# Mutating a minibinder against a DUF3199 family protein

Our target was a DUF3199 family protein from Lachnospiraceae.

Target sequence: MERPWVKPEQVKDYTSSAKVLQRSDTQLAFDIARAEKYVIYYTHNQFKTPEYSSRLPPDVTKAVILLAEAYAKQAIAQKDGMKKSEAFDDYSYTLDTDSNIADSLGLGAMLEDFVLPEEKGKVIMKLRRL

Starting binder: SLEEELEELIDSLVDIIENYADEKGVEIDAEELREFLEEIFEEEIDVDDEEDYNFVLDARPSFVNALKSEIEELKNQ

The predicted pose of the binder on its target:
Amino acid sequence: MERPWVKPEQVKDYTSSAKVLQRSDTQLAFDIARAEKYVIYYTHNQFKTPEYSSRLPPDVTKAVILLAEAYAKQAIAQKDGMKKSEAFDDYSYTLDTDSNIADSLGLGAMLEDFVLPEEKGKVIMKLRRL
Amino acid sequence: SLEEELEELIDSLVDIIENYADEKGVEIDAEELREFLEEIFEEEIDVDDEEDYNFVLDARPSFVNALKSEIEELKNQ
Repeated sequence: MERPWVKPEQVKDYTSSAKVLQRSDTQLAFDIARAEKYVIYYTHNQFKTPEYSSRLPPDVTKAVILLAEAYAKQAIAQKDGMKKSEAFDDYSYTLDTDSNIADSLGLGAMLEDFVLPEEKGKVIMKLRRL
Repeated sequence: SLEEELEELIDSLVDIIENYADEKGVEIDAEELREFLEEIFEEEIDVDDEEDYNFVLDARPSFVNALKSEIEELKNQ
């Protein structure tokens, strides 16, 4: 299935956060793209095989929506200055933040059936530098 | 410089959306669109970070779709 898998309206239909609803569609597109990239990283699956040609599994779509909403909330909080100085680690800066958000949302259970083996695949060196 | 590359990417997005708006009969201010995109990217990425620039390239189709949707909303007003 071709990206973007998810549109901003899907995140807006899901969220009950007034601040997330006030983000522009362009800003939400940023959050969605980050969420889709994380799902590909986590599953090692680009969802391009024929069974995904017309739609994604509902759990994958939901995982992207949930993660995009969480990224939107984080961006809003950083702009408000509430989280600017917390919890940055040089080795785990970006991925540790993404992984912690995904764990808190329970995305592992939603995505586990779609995880592909990586050990025989290509090395994704940039995504593994935490 | 990565900042120059980002400005060229923003110029490309403005051109695409200007052409789309023209096809739909919607008038837009290209300079206001440029300033809007510059403000968003300044807030969301570090303009000197190559990984952030590559992320924006990866997300380009999402930005185009979102901006086209904004144009369609204006058309329907």

Every structure here was modelled, and every verdict on binding came from computation rather than measurement.

## Step 1: S62Y and N65F

We began on the binder's third helix with S62Y and N65F. S62 only grazed the target's P4, A29 and A33, while N65 rested against P4.

Predicted binding was essentially unchanged, so the starting design remained the reference. Y62 hydrogen-bonded to the target's R3 and E36 and lay against P4, I32 and A33, while F65 shifted to K7 and P8. The added contacts brought no net gain, possibly because one mutation offset the other.

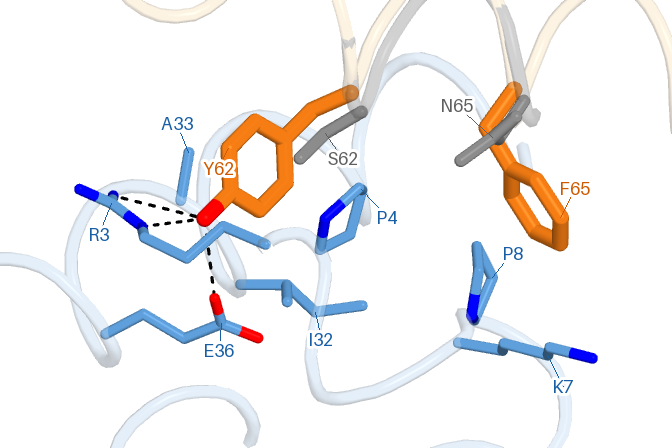
S62Y and N65F beside target R3, P4, K7, P8, I32, A33 and E36, with old side chains gray, new ones orange and target residues blue. Dashes in these pictures mark polar contacts in a single prediction; the description keeps to bonds found in a majority of the models.

## Step 2: E44Q and F55Y

E44Q neutralized a binder glutamate that formed a salt bridge with target R23 and touched F30, though it also sat near the like-charged D31. F55Y added a hydroxyl to a ring lying across target F30, A33, R34 and K37.

The pair reduced predicted binding and was dropped. The binder could not be placed reliably, so any explanation is tentative: the lost charge pair could have mattered, as could a partly buried hydroxyl.

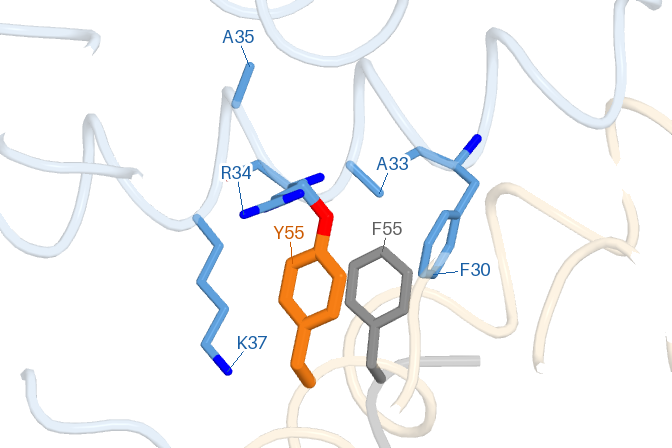
F55Y with target F30, A33, R34, A35 and K37.

## Step 3: F55Y, F63Y, A66T and L67Y

Here F55Y came with F63Y, A66T and L67Y, all on the third helix. Besides F55's patch, these involved target A29 and F30 under F63, D25 against A66, and T26 at the edge of L67's reach.

Again predicted binding was reduced, with no dependable model of the complex. Each mutation added bulk and a hydroxyl, which may have crowded a closely fitted face.

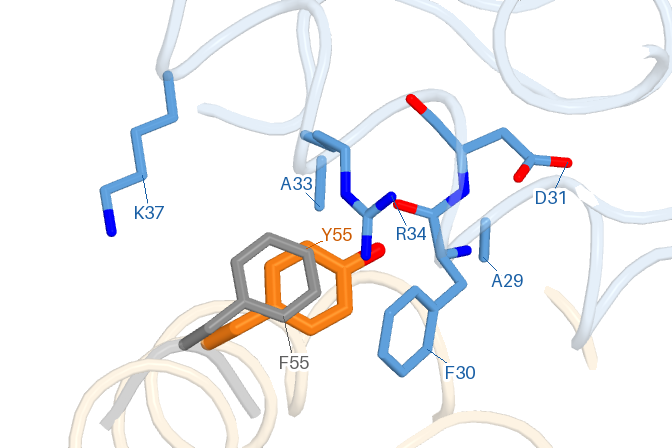
F55Y, overlaid on the reference's pose, with target A29, F30, D31, A33, R34 and K37.

## Step 4: F36Y, N54A, D58P and F63E

Next came F36Y, N54A, D58P and F63E. The binder's F36 leaned on target T26, N54 had no lasting partner, D58 formed a salt bridge with R3, and F63 covered A29 and F30.

This combination reduced predicted binding and left the pose uncertain. Proline tends to disrupt a helix, and glutamate is a poor match for a nonpolar patch, but neither was tested alone.

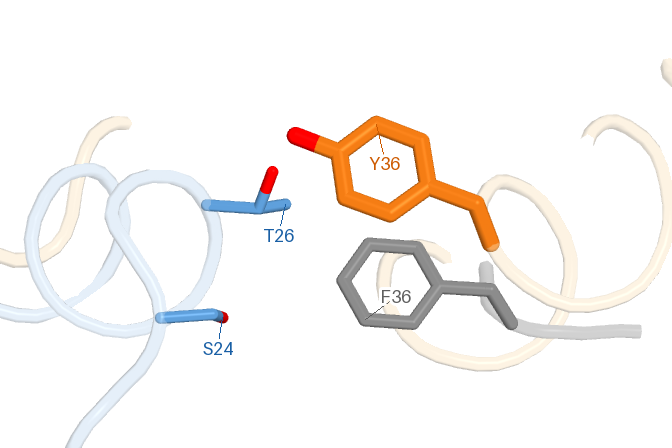
F36Y, overlaid on the reference's pose, with target S24 and T26.

## Step 5: S62H

We returned to the binder's S62, still only brushing target P4, A29 and A33, with the single mutation S62H.

Predicted binding improved greatly, and this design became the reference. H62 nestled among the target's R3, P4, A29, I32, A33 and E36, with a hydrogen bond to E36. The binder's I40 and F41 also gained contact with target F30.

Histidine probably suited this mixed site because its compact ring could both cover nonpolar surface and offer a polar nitrogen to the glutamate. Tyrosine had made similar contacts in step 1, so either its size or the accompanying N65F may have cancelled the benefit.

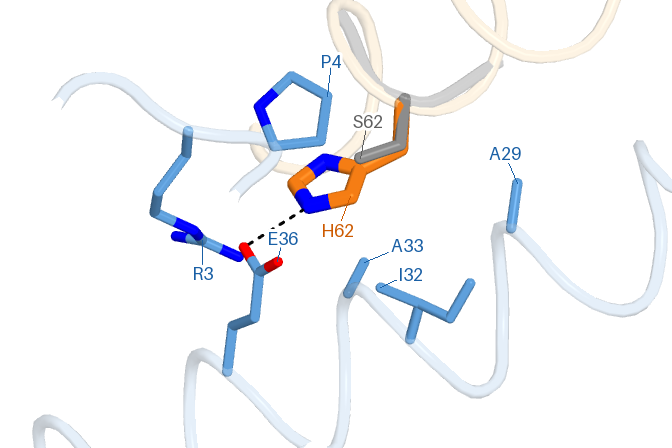
S62H with target R3, P4, A29, I32, A33 and E36.

## Step 6: I40S, F41L, D58Y and L67I

On the H62 design, we tried I40S, F41L, D58Y and L67I. The binder's I40 spanned target T26, Q27 and F30, and F41 also met F30. D58 paired with R3, and L67 skimmed T26.

Predicted binding was sharply reduced, and no trustworthy pose emerged. Thinning the nonpolar cover over F30 while removing a salt bridge was a plausible cause.

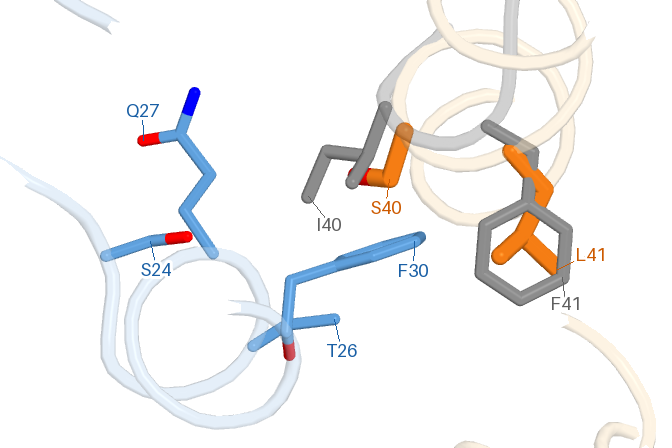
I40S and F41L, overlaid on the reference's pose, with target S24, T26, Q27 and F30.

## Step 7: L37F and F63Y

L37F and F63Y enlarged two binder side chains near target T26. L37 hardly reached it, whereas F63 now lay against T26, A29 and F30.

The result was a large reduction in predicted binding, with the binder's placement in doubt. There may have been too little room for the larger residues.

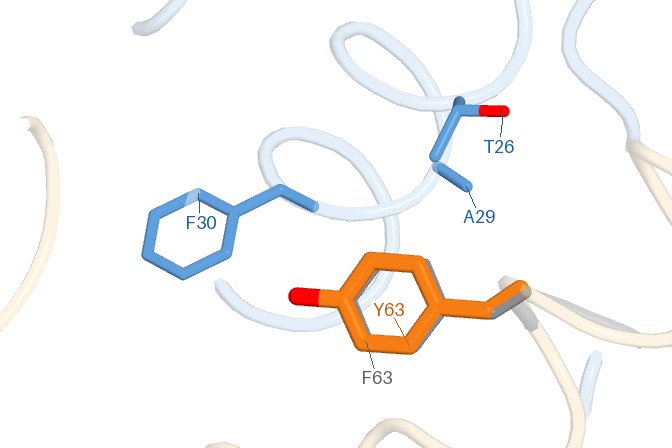
F63Y with target T26, A29 and F30.

## Step 8: F36Y, L37A, E44D and F63Y

This step combined F63Y with F36Y, L37A and E44D on the second helix. The binder's F36, F63 and, faintly, L37 touched target T26. F63 also met A29 and F30, and E44 reached R23 and F30.

Predicted binding was greatly reduced. Y36 gained a hydrogen bond to T26, but A37 lost touch with the target, the shorter D44 no longer reached R23, and Y63 only grazed its patch. The binder's I40 and F41 both came off F30. The loosening around that target ring probably outweighed the new bond.

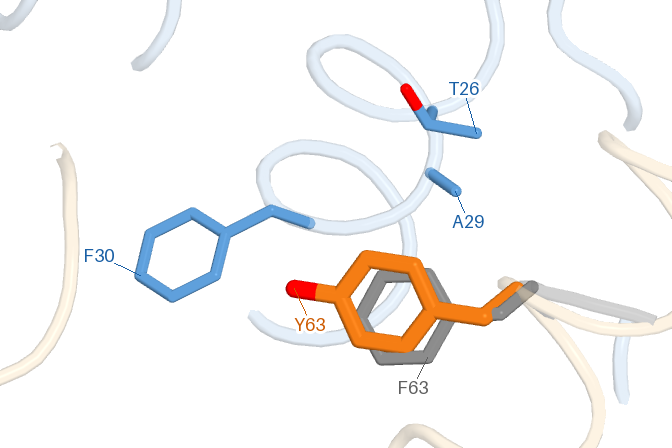
F63Y with target T26, A29 and F30.

## Step 9: F41L

Now F41L was tested alone, replacing a second-helix ring that rested on the target's F30.

It reduced predicted binding. L41 kept no steady hold on the target, suggesting that phenylalanine's reach and flat face were needed to meet F30 from here.

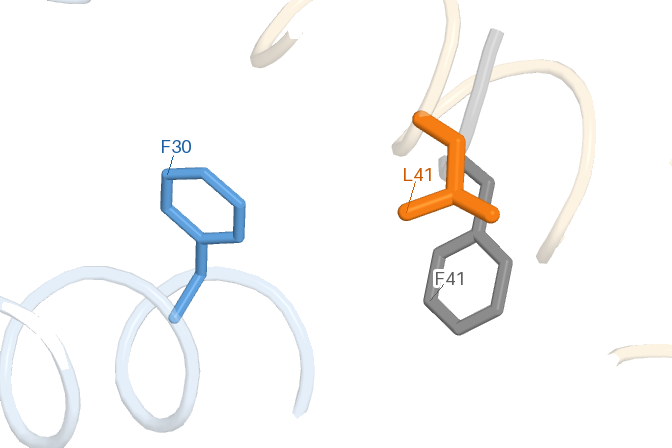
F41L with target F30.

## Step 10: F41L, E43A, V56I and D58E

F41L returned with E43A, V56I and D58E. The binder's F41 and V56 touched target F30, E43 had a hydrogen bond to Q27 and a salt bridge with K79, and D58 paired with R3.

Together they reduced predicted binding. The longer E58 bridged both R3 and K37, and I56 stayed on F30, but L41 and A43 lost their partners and I40 slipped off F30. An extra salt bridge apparently could not repay those losses.

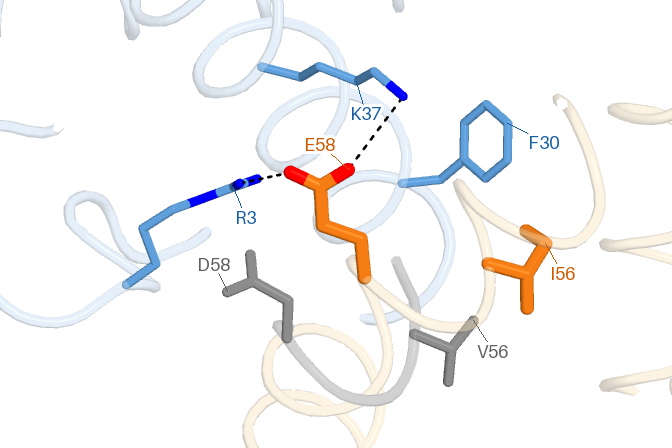
D58E and V56I with target R3, F30 and K37.

## Step 11: H62N

H62N put a small amide in place of the binder ring that sat among target R3, P4, A29, I32 and A33 and hydrogen-bonded to E36.

Predicted binding was reduced by a wide margin, and the model no longer gave a convincing complex. Asparagine can form hydrogen bonds too, so histidine's reach and ring surface were probably part of its value.

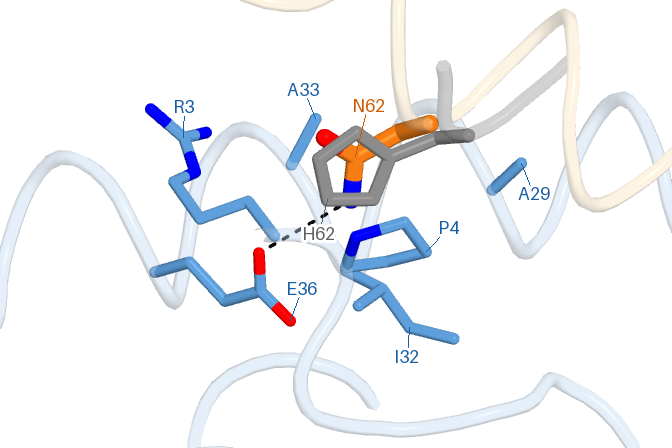
H62N with target R3, P4, A29, I32, A33 and E36.

## Step 12: N65Y

N65Y enlarged the third-helix residue whose only partner was the target's P4.

Predicted binding was reduced, and the H62 design stayed the reference. Yet Y65 kept P4, extended over K7, P8 and E9, and hydrogen-bonded to E9. The contacts did not explain this loss.

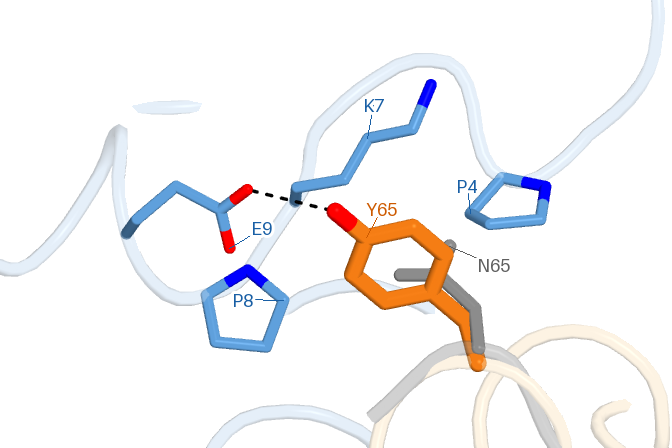
N65Y with target P4, K7, P8 and E9.

## Step 13: D58L

D58L exchanged the binder aspartate paired with target R3 for a nonpolar side chain of similar size.

That one mutation greatly reduced predicted binding. L58 found no lasting contact. With the target's R3 and K37 nearby, this position appeared to call for a negative charge, which leucine could not supply.

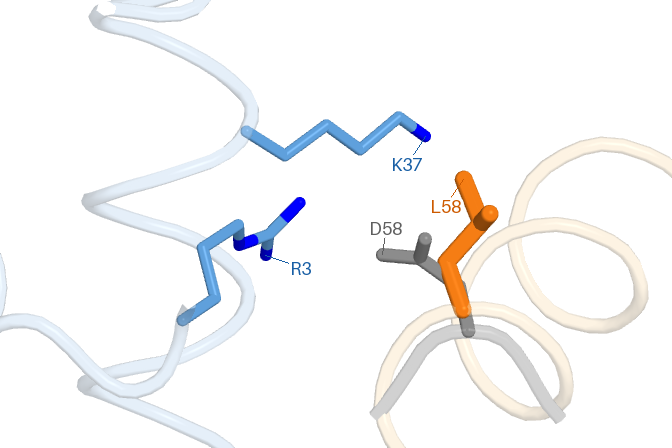
D58L with target R3 and K37.

## Step 14: E43D, E44L, N65K and E70Y

We then tried E43D, E44L, N65K and E70Y. The binder's E43 engaged target Q27 and K79, E44 engaged R23 and F30, N65 touched P4, and E70 sat near the like-charged D25.

A steep reduction in predicted binding followed, without a reliable pose. Any relief of repulsion at D25 may have been outweighed by shortening one salt-bridging glutamate and removing the other.

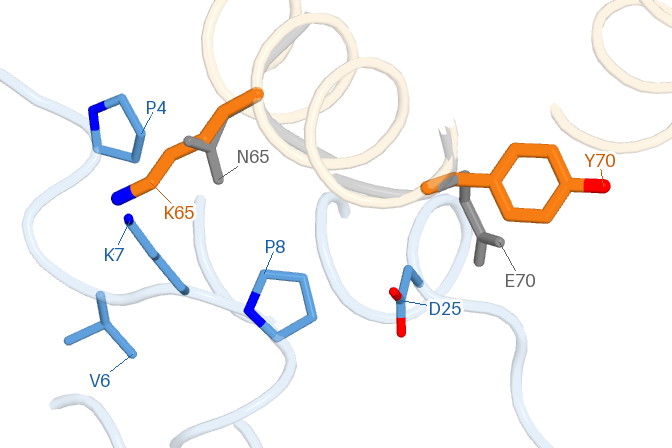
E70Y and N65K, overlaid on the reference's pose, with target P4, V6, K7, P8 and D25.

## Step 15: I45L, F63L, N65Y and E73K

This step joined I45L, in a binder loop, to F63L, N65Y and E73K on the third helix. I45 touched target F30, F63 covered T26, A29 and F30, N65 met P4, and E73 faced the like-charged D25.

Predicted binding improved, and all four mutations entered the reference. K73 formed a salt bridge with D25. Y65 lay along K7, P8 and E9, hydrogen-bonding to E9. L63 kept only F30, which L45 just brushed and the binder's V56 no longer touched.

Turning repulsion into attraction at D25 was an appealing explanation, but E73K was never isolated. Since N65Y alone had reduced predicted binding, it either depended on its companions or was carried by them.

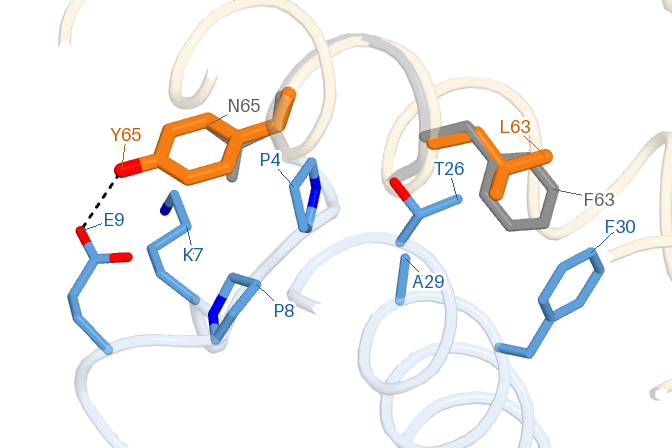
N65Y and F63L with target P4, K7, P8, E9, T26, A29 and F30.

## Step 16: L9F and L74I

L9F, on the binder's first helix, and L74I, on its third, altered residues with no regular target contact.

Predicted binding was about unchanged, and neither was kept. Both positions stayed off the interface, which probably explained the tolerance, although the binder's E44 picked up a hydrogen bond to target Q27.

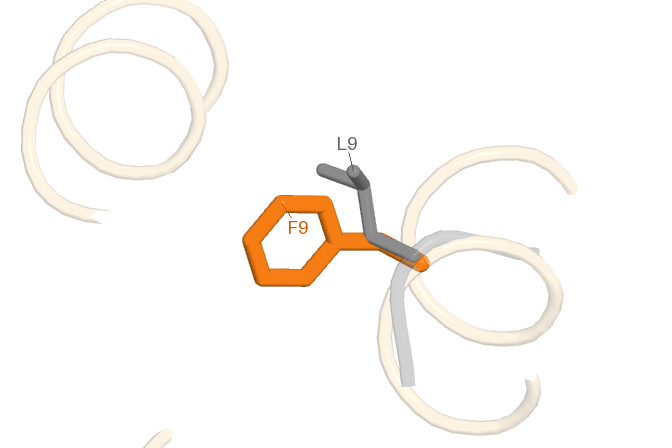
L9F, with no target residue near enough to be drawn.

## Step 17: E44I, F55L, D58Q and A66I

Next were E44I, F55L, D58Q and A66I. The binder's E44 and D58 formed salt bridges with target R23 and R3, respectively. F55 covered F30, A33 and R34, and A66 touched D25.

These greatly reduced predicted binding. I44 stayed on F30, L55 kept the same partners, and I66 added P8. Q58 hydrogen-bonded to R3 and touched K37, but both salt bridges were gone. Their loss was a likely cause, consistent with step 13.

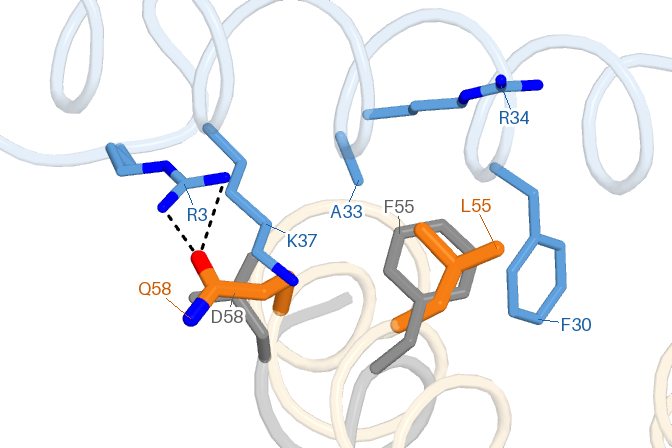
F55L and D58Q with target R3, F30, A33, R34 and K37.

## Step 18: L6M and E31D

L6M and E31D made conservative swaps on the binder's first and second helices, where neither residue had a steady target partner.

The pair improved predicted binding and became the reference. Neither new side chain engaged the target, though the binder's L45 settled onto F30. A subtle repacking of the binder was possible, but the contacts offered no direct explanation.

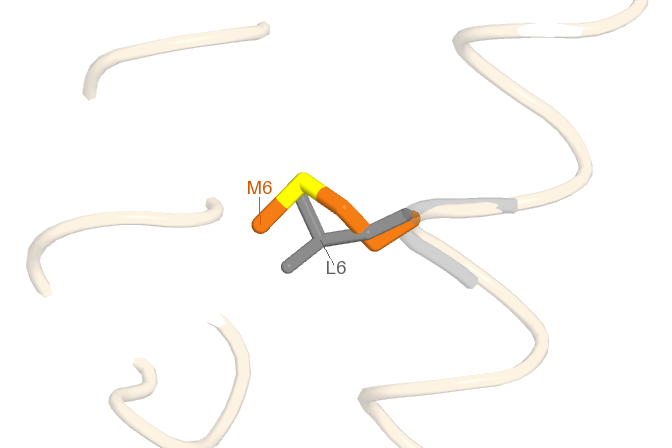
L6M, with no target residue near enough to be drawn.

## The best design and what the target favored

The best design carried L6M, E31D, I45L, S62H, F63L, N65Y and E73K. Its interface was modelled with confidence, and its predicted binding was greatly improved over the start.

Final binder: SLEEEMEELIDSLVDIIENYADEKGVEIDADELREFLEEIFEEELDVDDEEDYNFVLDARPHLVYALKSEIEKLKNQ

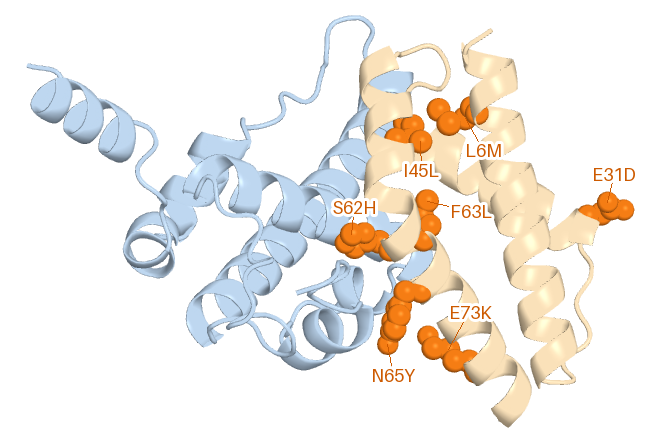
The whole final complex, with the target pale blue, the binder pale orange and side chains that differ from the start as orange spheres.

The predictions favored a nonpolar cluster around the target's F30, supplied by binder I40, F41, L45, F55 and L63, with F36 on nearby T26. Position 41 preferred phenylalanine to leucine, whereas position 63 could accept leucine. The clearest single gain came from histidine at binder position 62, where a ring fitted among target P4, A29, I32 and A33 and hydrogen-bonded to E36.

Around that core, the predictions favored complementary charges: binder D58 for target R3, E44 for R23, E43 for K79 and K73 for D25. Only position 58 was tested alone, so the others were less certain. Y65, reaching target E9, was supported only in combination.

The changes to avoid were a small side chain at binder position 62, loss of the acid at 58 and thinner packing on target F30. Tyrosine at 55 or 63 and replacements for E43 or E44 also appeared only in designs with reduced predicted binding, though always alongside other mutations. Extra contacts alone were not enough: the predictions favored designs that kept the nonpolar cluster, the histidine and the salt bridges together.